Fitting a minibinder to a greasy strand of a phytoplasma protein

A phenylalanine sits midway along a run of hydrophobic residues near the end of our target, a DUF2963 domain-containing protein from Candidatus Phytoplasma solani. The sequence used here may be just one domain of that protein.

Target: MFFTSVFATNNVKSVKVKKNYYKSNNTIDYYSIYEYNPQGQLIKKIYYKPNNTIGCYYIYEYNIQGQLIKKTLYNSDGSIDCYFIYEYNTQGQLIKKIITDPTTLLVFILFLNITPKAN

Starting binder, 93 residues: ELELKKRAILRIGNKEYLIEIYEDDDGEKIVEIRDNDGKRIYRGSDEEYKNFVLFLKKLILKDNFSKEEYETLERKLIKIAFSILDLEPFEEV

Here is the predicted structure of the unmutated complex.
Amino acid sequence: MFFTSVFATNNVKSVKVKKNYYKSNNTIDYYSIYEYNPQGQLIKKIYYKPNNTIGCYYIYEYNIQGQLIKKTLYNSDGSIDCYFIYEYNTQGQLIKKIITDPTTLLVFILFLNITPKAN
Amino acid sequence: ELELKKRAILRIGNKEYLIEIYEDDDGEKIVEIRDNDGKRIYRGSDEEYKNFVLFLKKLILKDNFSKEEYETLERKLIKIAFSILDLEPFEEV
């Protein structure tokens, strides 16, 4: 009898977590909803106003190694505010962070791990 | 003694700037900005990050952007400053 081990989950439900943020007078200032995929990675974060309307939200994207490669900030109307793009070396270290938007009027590229290799 | 910790390129419209972050012997961050000709146009201590942010805002005022473009650029410059300074990002709702 051949036994196949399938590393699959039929649980397609995302896990949602709510976090409240308060003003100094103890009233709700805003709240956020965090959404995770079945692998436990954060895939969406929505900021809500107290009247339950969307303020803004992030969408997170990962490569096959499970590293965050893109974070997109959306305005409440679904338009893109900006992108955050992340690049890694073969050792899994973050080496580049890019902040830009669809207009490319502003592009920021941060280089990390710029220390020369030791011989 | 200054040790280079980070290097970044910032492009605003058709202008490009080199940003370098150094750390001195006391652990204080020093930020330098150079224009496309290699001229240093900014040098300052990063313990008072508001001077750095104010200088970045002055860079966009030199250009002829629309009001909407200025407002968008200003919000993004704040995100850039936090990224350079390793501060927690502010996420506006």

That phenylalanine is the target's Phe108. The binder pairs its first strand with the strand carrying it, lays its second helix alongside, and reaches toward a group of target tyrosines with its tail. All structures and binding effects here are computed, not measured. Each trial makes replacements in the best design so far and is judged against it.

Problem: What does Lys76Tyr do to binding?

Solution: It impairs predicted binding. From the second helix, the binder's Lys76 forms a salt bridge with the target's Asp101. Tyrosine keeps the hydrogen bond to the backbone of target Asp81 and the packing on Cys82 and Asp101, and adds contact with Leu106. It cannot form the salt bridge, though, and the extra packing apparently does not make up for that.

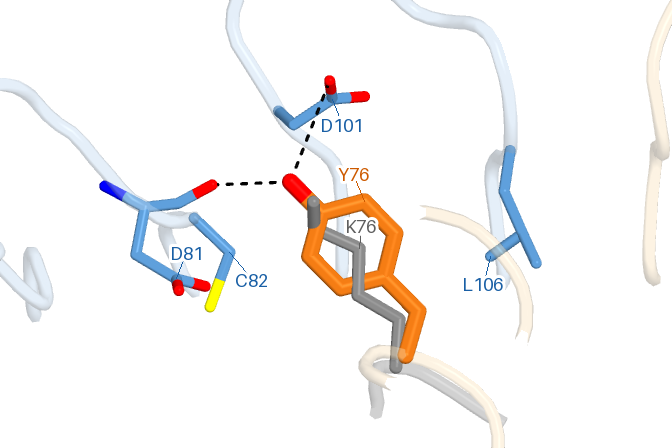
Lys76Tyr beside target Asp81, Cys82, Asp101 and Leu106, with the old side chain gray, the new one orange and target residues blue. Here and below, any dashes link polar atoms that lie close in one sampled model; the description keeps to bonds found in a majority of the models.

Problem: Does the Ser83Leu+Glu92Ala variant bind more tightly than the best design so far?

Solution: No, it is predicted to bind about as tightly. In the binder's second helix, position 83 trades a hydrogen bond to target Lys97 for packing on Ile99. In the tail, Glu92 only grazes target Cys56, and alanine makes no lasting contact. The gains and losses may cancel, and the design stays as it is.

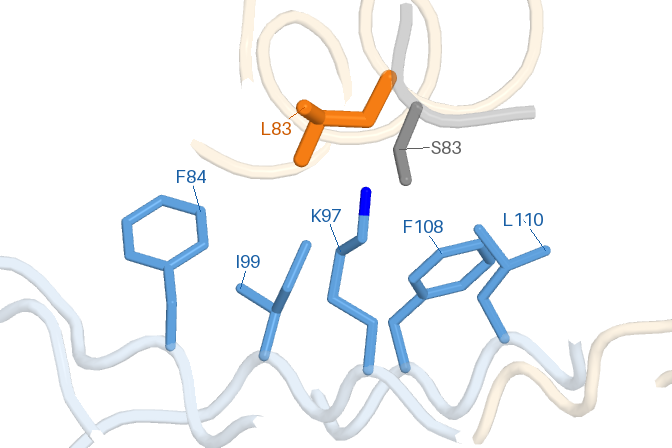
Ser83Leu near target Lys97, Ile99 and Phe108.

Problem: After Gly13Val+Leu73Ala, does the binder attach better than before?

Solution: No, it is expected to attach less well. Binder loop position 13 keeps its backbone hydrogen bond to target Leu105. The binder's Leu73, in the second helix, rests on target Leu105 and Leu106, whereas alanine only brushes Leu106. Lost hydrophobic contact is a plausible cause, although the glycine replacement could also contribute.

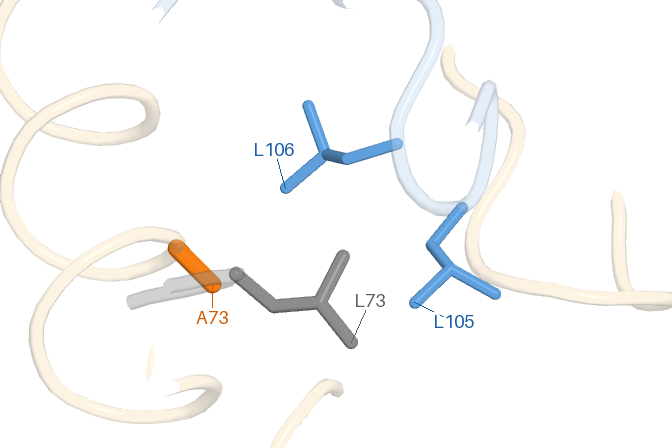
Leu73Ala beside target Leu105 and Leu106.

Problem: Is Leu10Ser worth pursuing for binding?

Solution: No, predicted binding is far worse. Leu10, on the binder's first strand, lies against target Leu106 and Phe108. With serine, the complex cannot be modelled reliably. A small polar side chain probably leaves these greasy residues poorly covered.

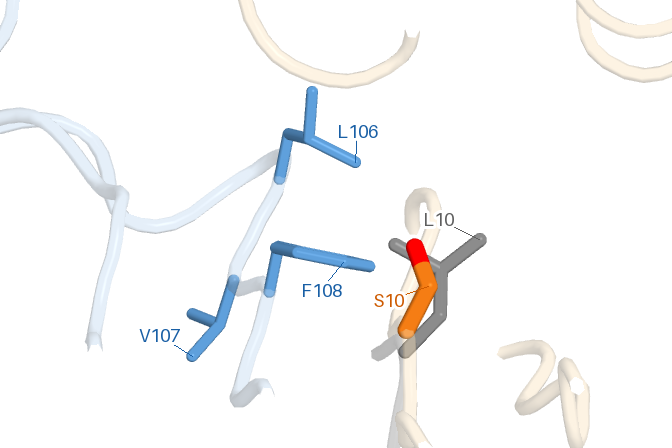
Leu10Ser with target Leu106, Val107 and Phe108.

Problem: Does Ala8Val+Arg11Glu help or hurt?

Solution: It hurts predicted binding badly. On the binder's first strand, Ala8 nestles against target Phe108 and Leu110, while Arg11 pairs with and packs on Val107 and hydrogen-bonds to the backbone of Thr104. The variant has no dependable binding position, so we cannot tell whether added bulk, reversed charge or both are responsible.

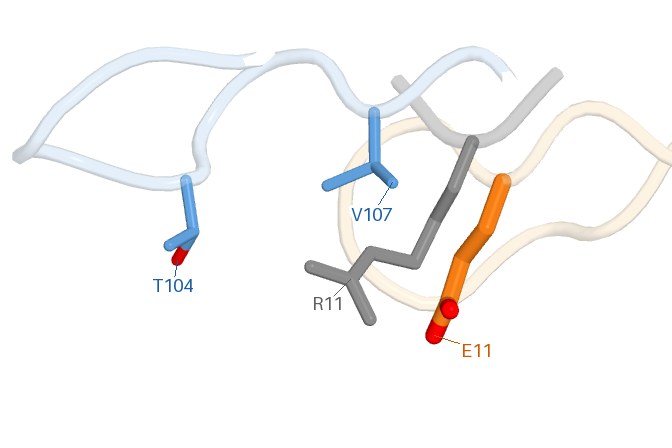
Arg11Glu near target Thr104 and Val107, with the variant laid onto the earlier design's pose.

Problem: True or false: Glu69Arg changes binding very little.

Solution: False; computed binding deteriorates sharply. Glu69, in the binder's second helix, leans on target Leu105. Arginine instead touches Thr104 and hydrogen-bonds to the backbone of Thr103. The binder's Phe65 and Leu73 also lose Leu105, and its Lys79 loses Cys82, while Arg7 gains contact with target Phe111. The new contacts seem a poor trade for the packing around Leu105.

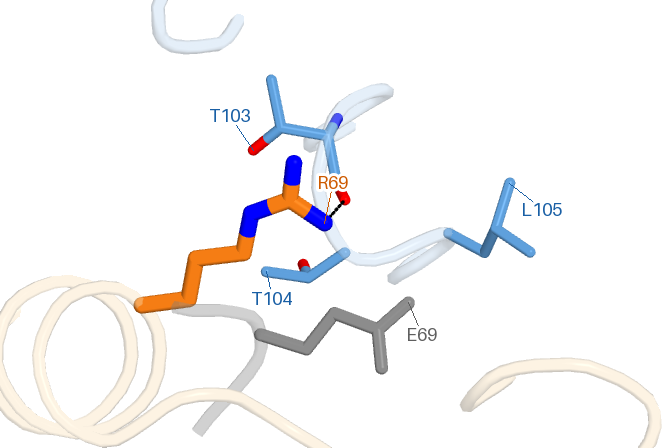
Glu69Arg with target Thr103, Thr104 and Leu105.

Problem: What effect does Leu10Val+Phe65Met have on binding?

Solution: It greatly impairs predicted binding, and no reliable complex emerges. Binder Leu10 covers target Leu106 and Phe108, and the loop residue Phe65 touches Leu105. Both replacements remain hydrophobic, which suggests that shape matters as well as greasiness, but their effects cannot be separated.

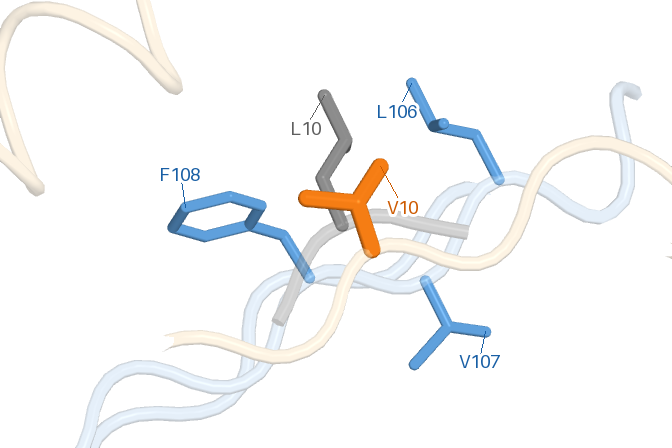
Leu10Val with target Leu106, Val107 and Phe108.

Problem: Does Arg75Lys make the binder hold on more tightly?

Solution: No, the predicted hold is about the same. Arg75, in the binder's second helix, forms a salt bridge with target Asp81, while lysine finds no stable partner. That bridge appears to contribute little, but with nothing gained, arginine stays.

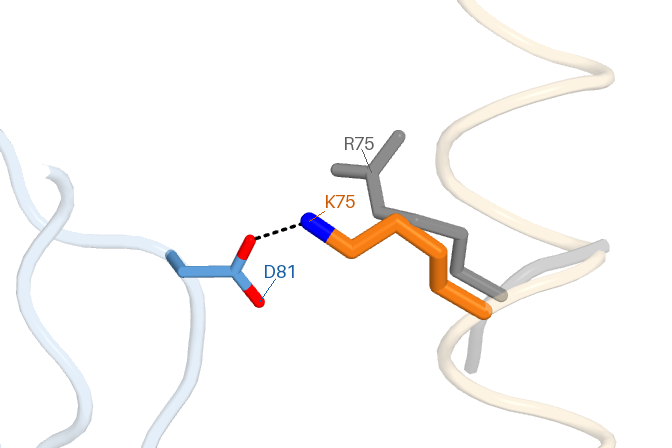
Arg75Lys near target Asp81.

Problem: Does the binder attach better after Ala8Asn?

Solution: No, it is predicted to attach far less well, and its placement becomes uncertain. Binder Ala8 puts a single methyl group against target Phe108 and Leu110. Asparagine is larger and polar, so it may crowd the site, bury an unsatisfied amide, or both. Crowding could also help explain the earlier variant with valine here.

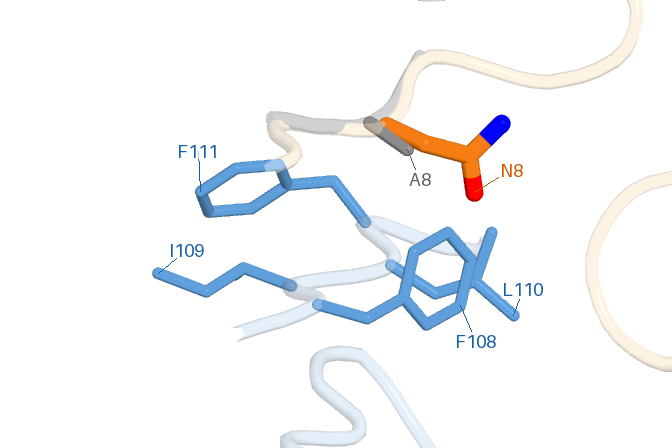
Ala8Asn beside the target strand from Phe108 to Phe111.

Problem: Is the Val93Leu variant worth pursuing?

Solution: Not for predicted binding, which is essentially unchanged. The residue at the tip of the binder's tail lies on target Tyr30 and Tyr47 whether it is valine or leucine. Either aliphatic side chain seems to suit these rings, and valine is kept.

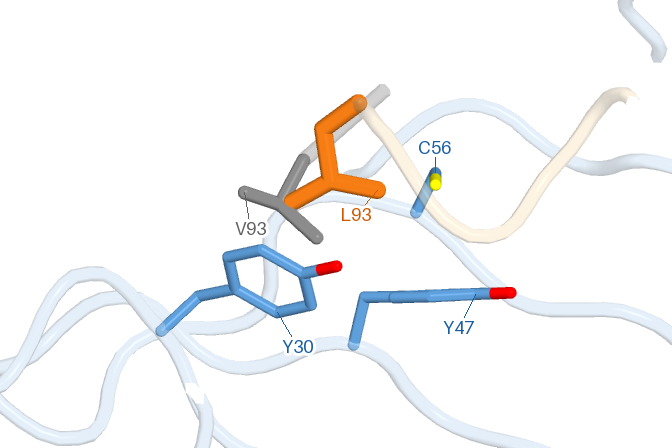
Val93Leu with target Tyr30, Tyr47 and Cys56.

Problem: Does Arg11Tyr help or hurt?

Solution: Neither, according to the prediction. Tyrosine gives up the hydrogen bond to target Thr104 but retains both backbone pairing and packing with Val107. Binder position 11 evidently does not need a positive charge, although this does not show that it would accept a negative one.

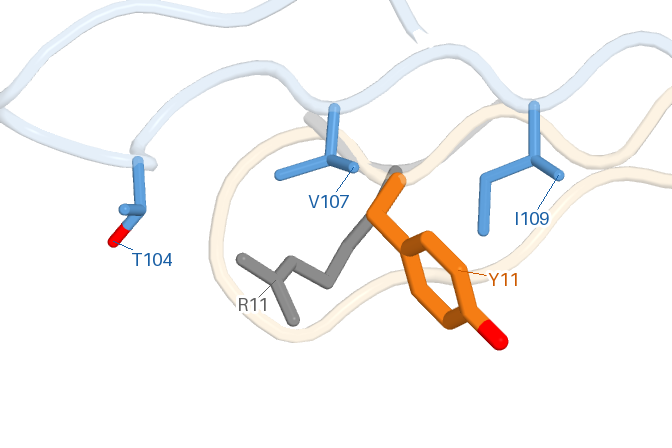
Arg11Tyr near target Thr104, Val107 and Ile109.

Problem: True or false: Leu73Val makes little difference to binding.

Solution: False; predicted binding falls steeply, with no trustworthy arrangement of the two chains. Valine is shorter than the binder's leucine and branches closer to the backbone, so it may fail to reach target Leu105 and Leu106, and it generally suits helices less well. The earlier alanine variant fared less badly, however, so length alone is not the explanation.

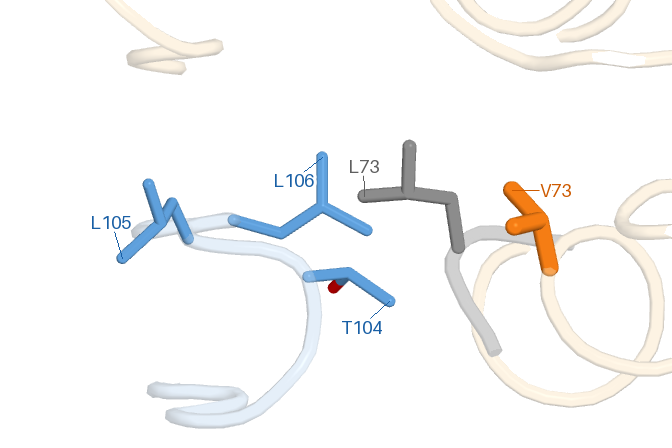
Leu73Val with target Thr104, Leu105 and Leu106.

Problem: What does Ala8Phe+Ile9Trp do to binding?

Solution: It severely impairs predicted binding. Binder Ala8 faces target Phe108 and Leu110, while Ile9 pairs with the backbone of Ile109 and packs on Phe111. The variant cannot be placed with confidence. Two large rings may obstruct strand pairing, though neither can be blamed individually.

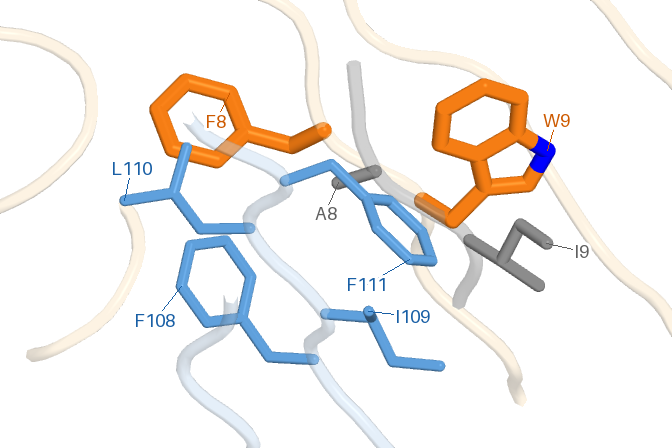
Ala8Phe+Ile9Trp along the target strand from Phe108 to Phe111.

Problem: Does the Leu73Arg variant bind more tightly?

Solution: No, it is expected to bind much less tightly, and the modelled complex is unreliable. Arginine has ample length but brings a charge to where the binder meets target Leu105 and Leu106. Together with valine, it suggests that this position needs both the shape and the nonpolar character of leucine.

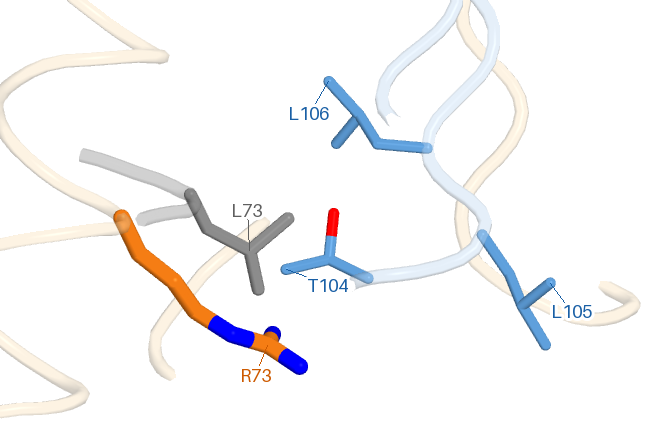
Leu73Arg with target Thr104, Leu105 and Leu106.

Problem: Does Glu3Tyr+Ile80Val leave the binder attaching better?

Solution: Yes, it is predicted to attach better, and both replacements are carried forward. Binder position 3, on the first strand, has no consistent target contact before or after. In the second helix, Val80 still touches target Phe108 but no longer Leu106. Elsewhere, binder Asp86 gains a salt bridge to target Lys97 as Ser83 loses a hydrogen bond to it, and binder Glu91 gains packing on Cys56 and a hydrogen bond to Tyr58. The helix and tail may settle more favorably, but the contacts do not reveal which replacement is responsible.

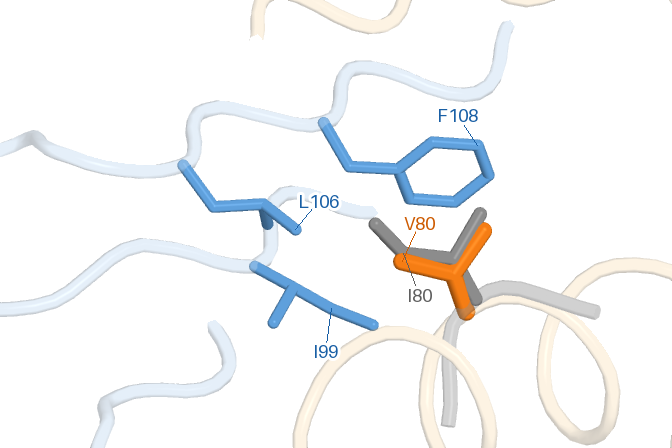
Ile80Val with target Ile99, Leu106 and Phe108.

Problem: Is Glu91Ile worth pursuing for binding?

Solution: Not on this prediction; binding hardly changes, so glutamate stays. Both versions of this binder tail residue pack on the target's Tyr47, Cys56, Tyr58 and Leu73. Isoleucine loses the hydrogen bond to Tyr58, while binder Lys79 gains a salt bridge to target Asp81 and binder Pro89 meets target Phe84. These changes may balance out.

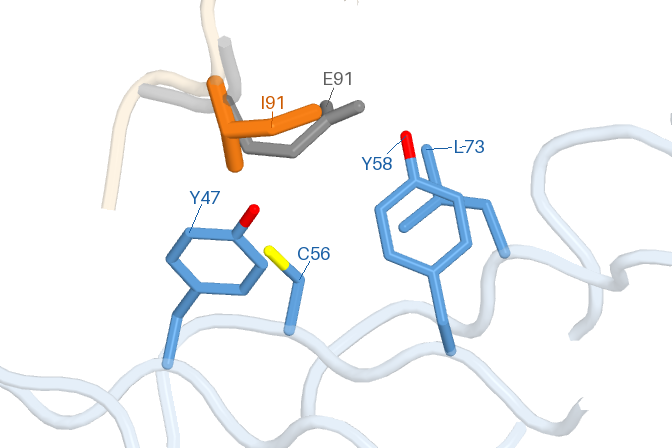
Glu91Ile among target Tyr47, Cys56, Tyr58 and Leu73.

Problem: Does Lys79Tyr help or hurt?

Solution: It helps predicted binding and joins the best design so far. In the binder's second helix, Lys79 packs on target Cys82 and Phe84. Tyrosine keeps both, adds the target's Leu73 and Asp81, and hydrogen-bonds to Asp81. A broad ring with a polar tip seems well matched to a hydrophobic patch bordered by an acid. Other contacts shift too: binder Glu88 engages target Tyr58 and Tyr60, Glu91 stops packing on Tyr47 and Cys56, and Lys76 moves its packing from Asp101 to Cys82.

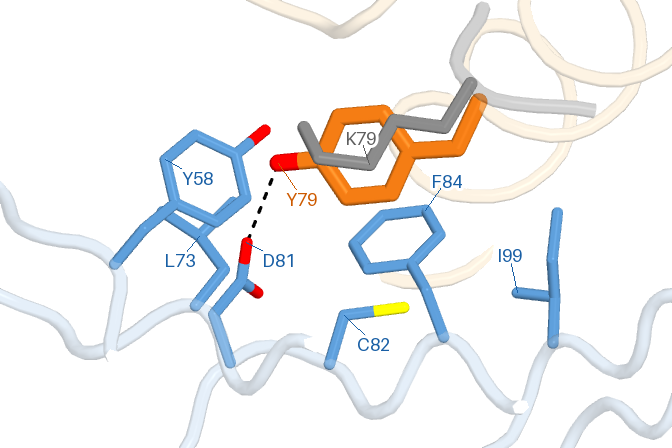
Lys79Tyr with target Leu73, Asp81, Cys82 and Phe84.

Problem: True or false: Leu73His+Ser83Ala changes binding very little.

Solution: False; predicted binding deteriorates greatly. The binder's His73 still touches target Leu105 and Leu106, while Ala83 loses a backbone hydrogen bond to Lys97 and only skims its neighbors. Binder Lys6 lets go of target Leu112, Glu69 loses Leu105, and Lys76 loses a salt bridge to Asp81 while gaining packing on Asp101. A polar ring at position 73 may fit poorly, in keeping with the other variants there, but this pair does not isolate it.

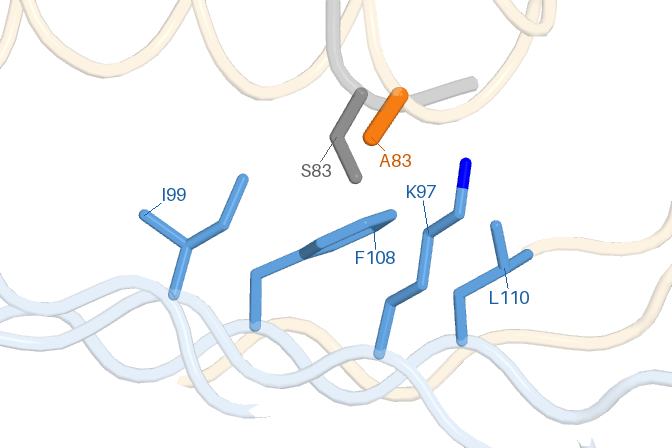
Ser83Ala near target Lys97, Ile99, Phe108 and Leu110.

The best design overall carries Glu3Tyr+Lys79Tyr+Ile80Val. It is predicted to bind far better than the starting design, with a confidently modelled interface.

Final binder: ELYLKKRAILRIGNKEYLIEIYEDDDGEKIVEIRDNDGKRIYRGSDEEYKNFVLFLKKLILKDNFSKEEYETLERKLIYVAFSILDLEPFEEV

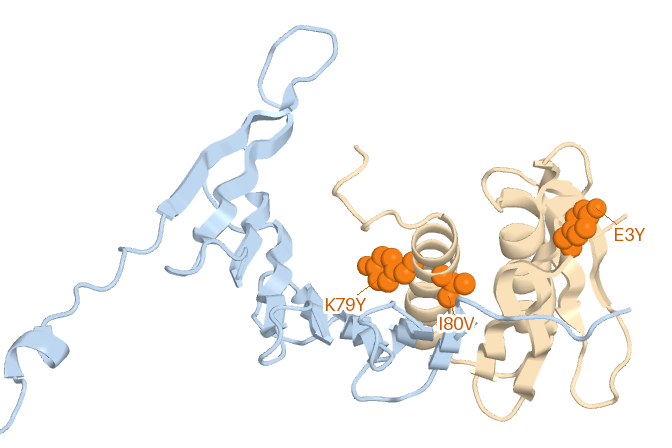
The final complex, with the target pale blue, the binder pale orange and side chains that differ from the start as orange spheres.

The predictions favor a binder that pairs its backbone with the target from Leu105 to Phe111 and fits closely around that stretch's hydrophobic side chains. On the binder, that means a small alanine at 8, leucines at 10 and 73, and Phe65 and Glu69 against target Leu105. Valine at 80 is favored in company with Tyr3. Beside this core, the predictions prefer lysine at binder position 76 for target Asp101, and tyrosine at 79 for target Asp81, Cys82 and Phe84.

Binder positions 11, 75, 91 and 93 each accept an alternative with little predicted effect, as do 83 and 92 together. The changes to avoid are larger or polar side chains at 8, shorter or polar ones at 10 and 73, arginine at 69, and giving up the positive charge at 76.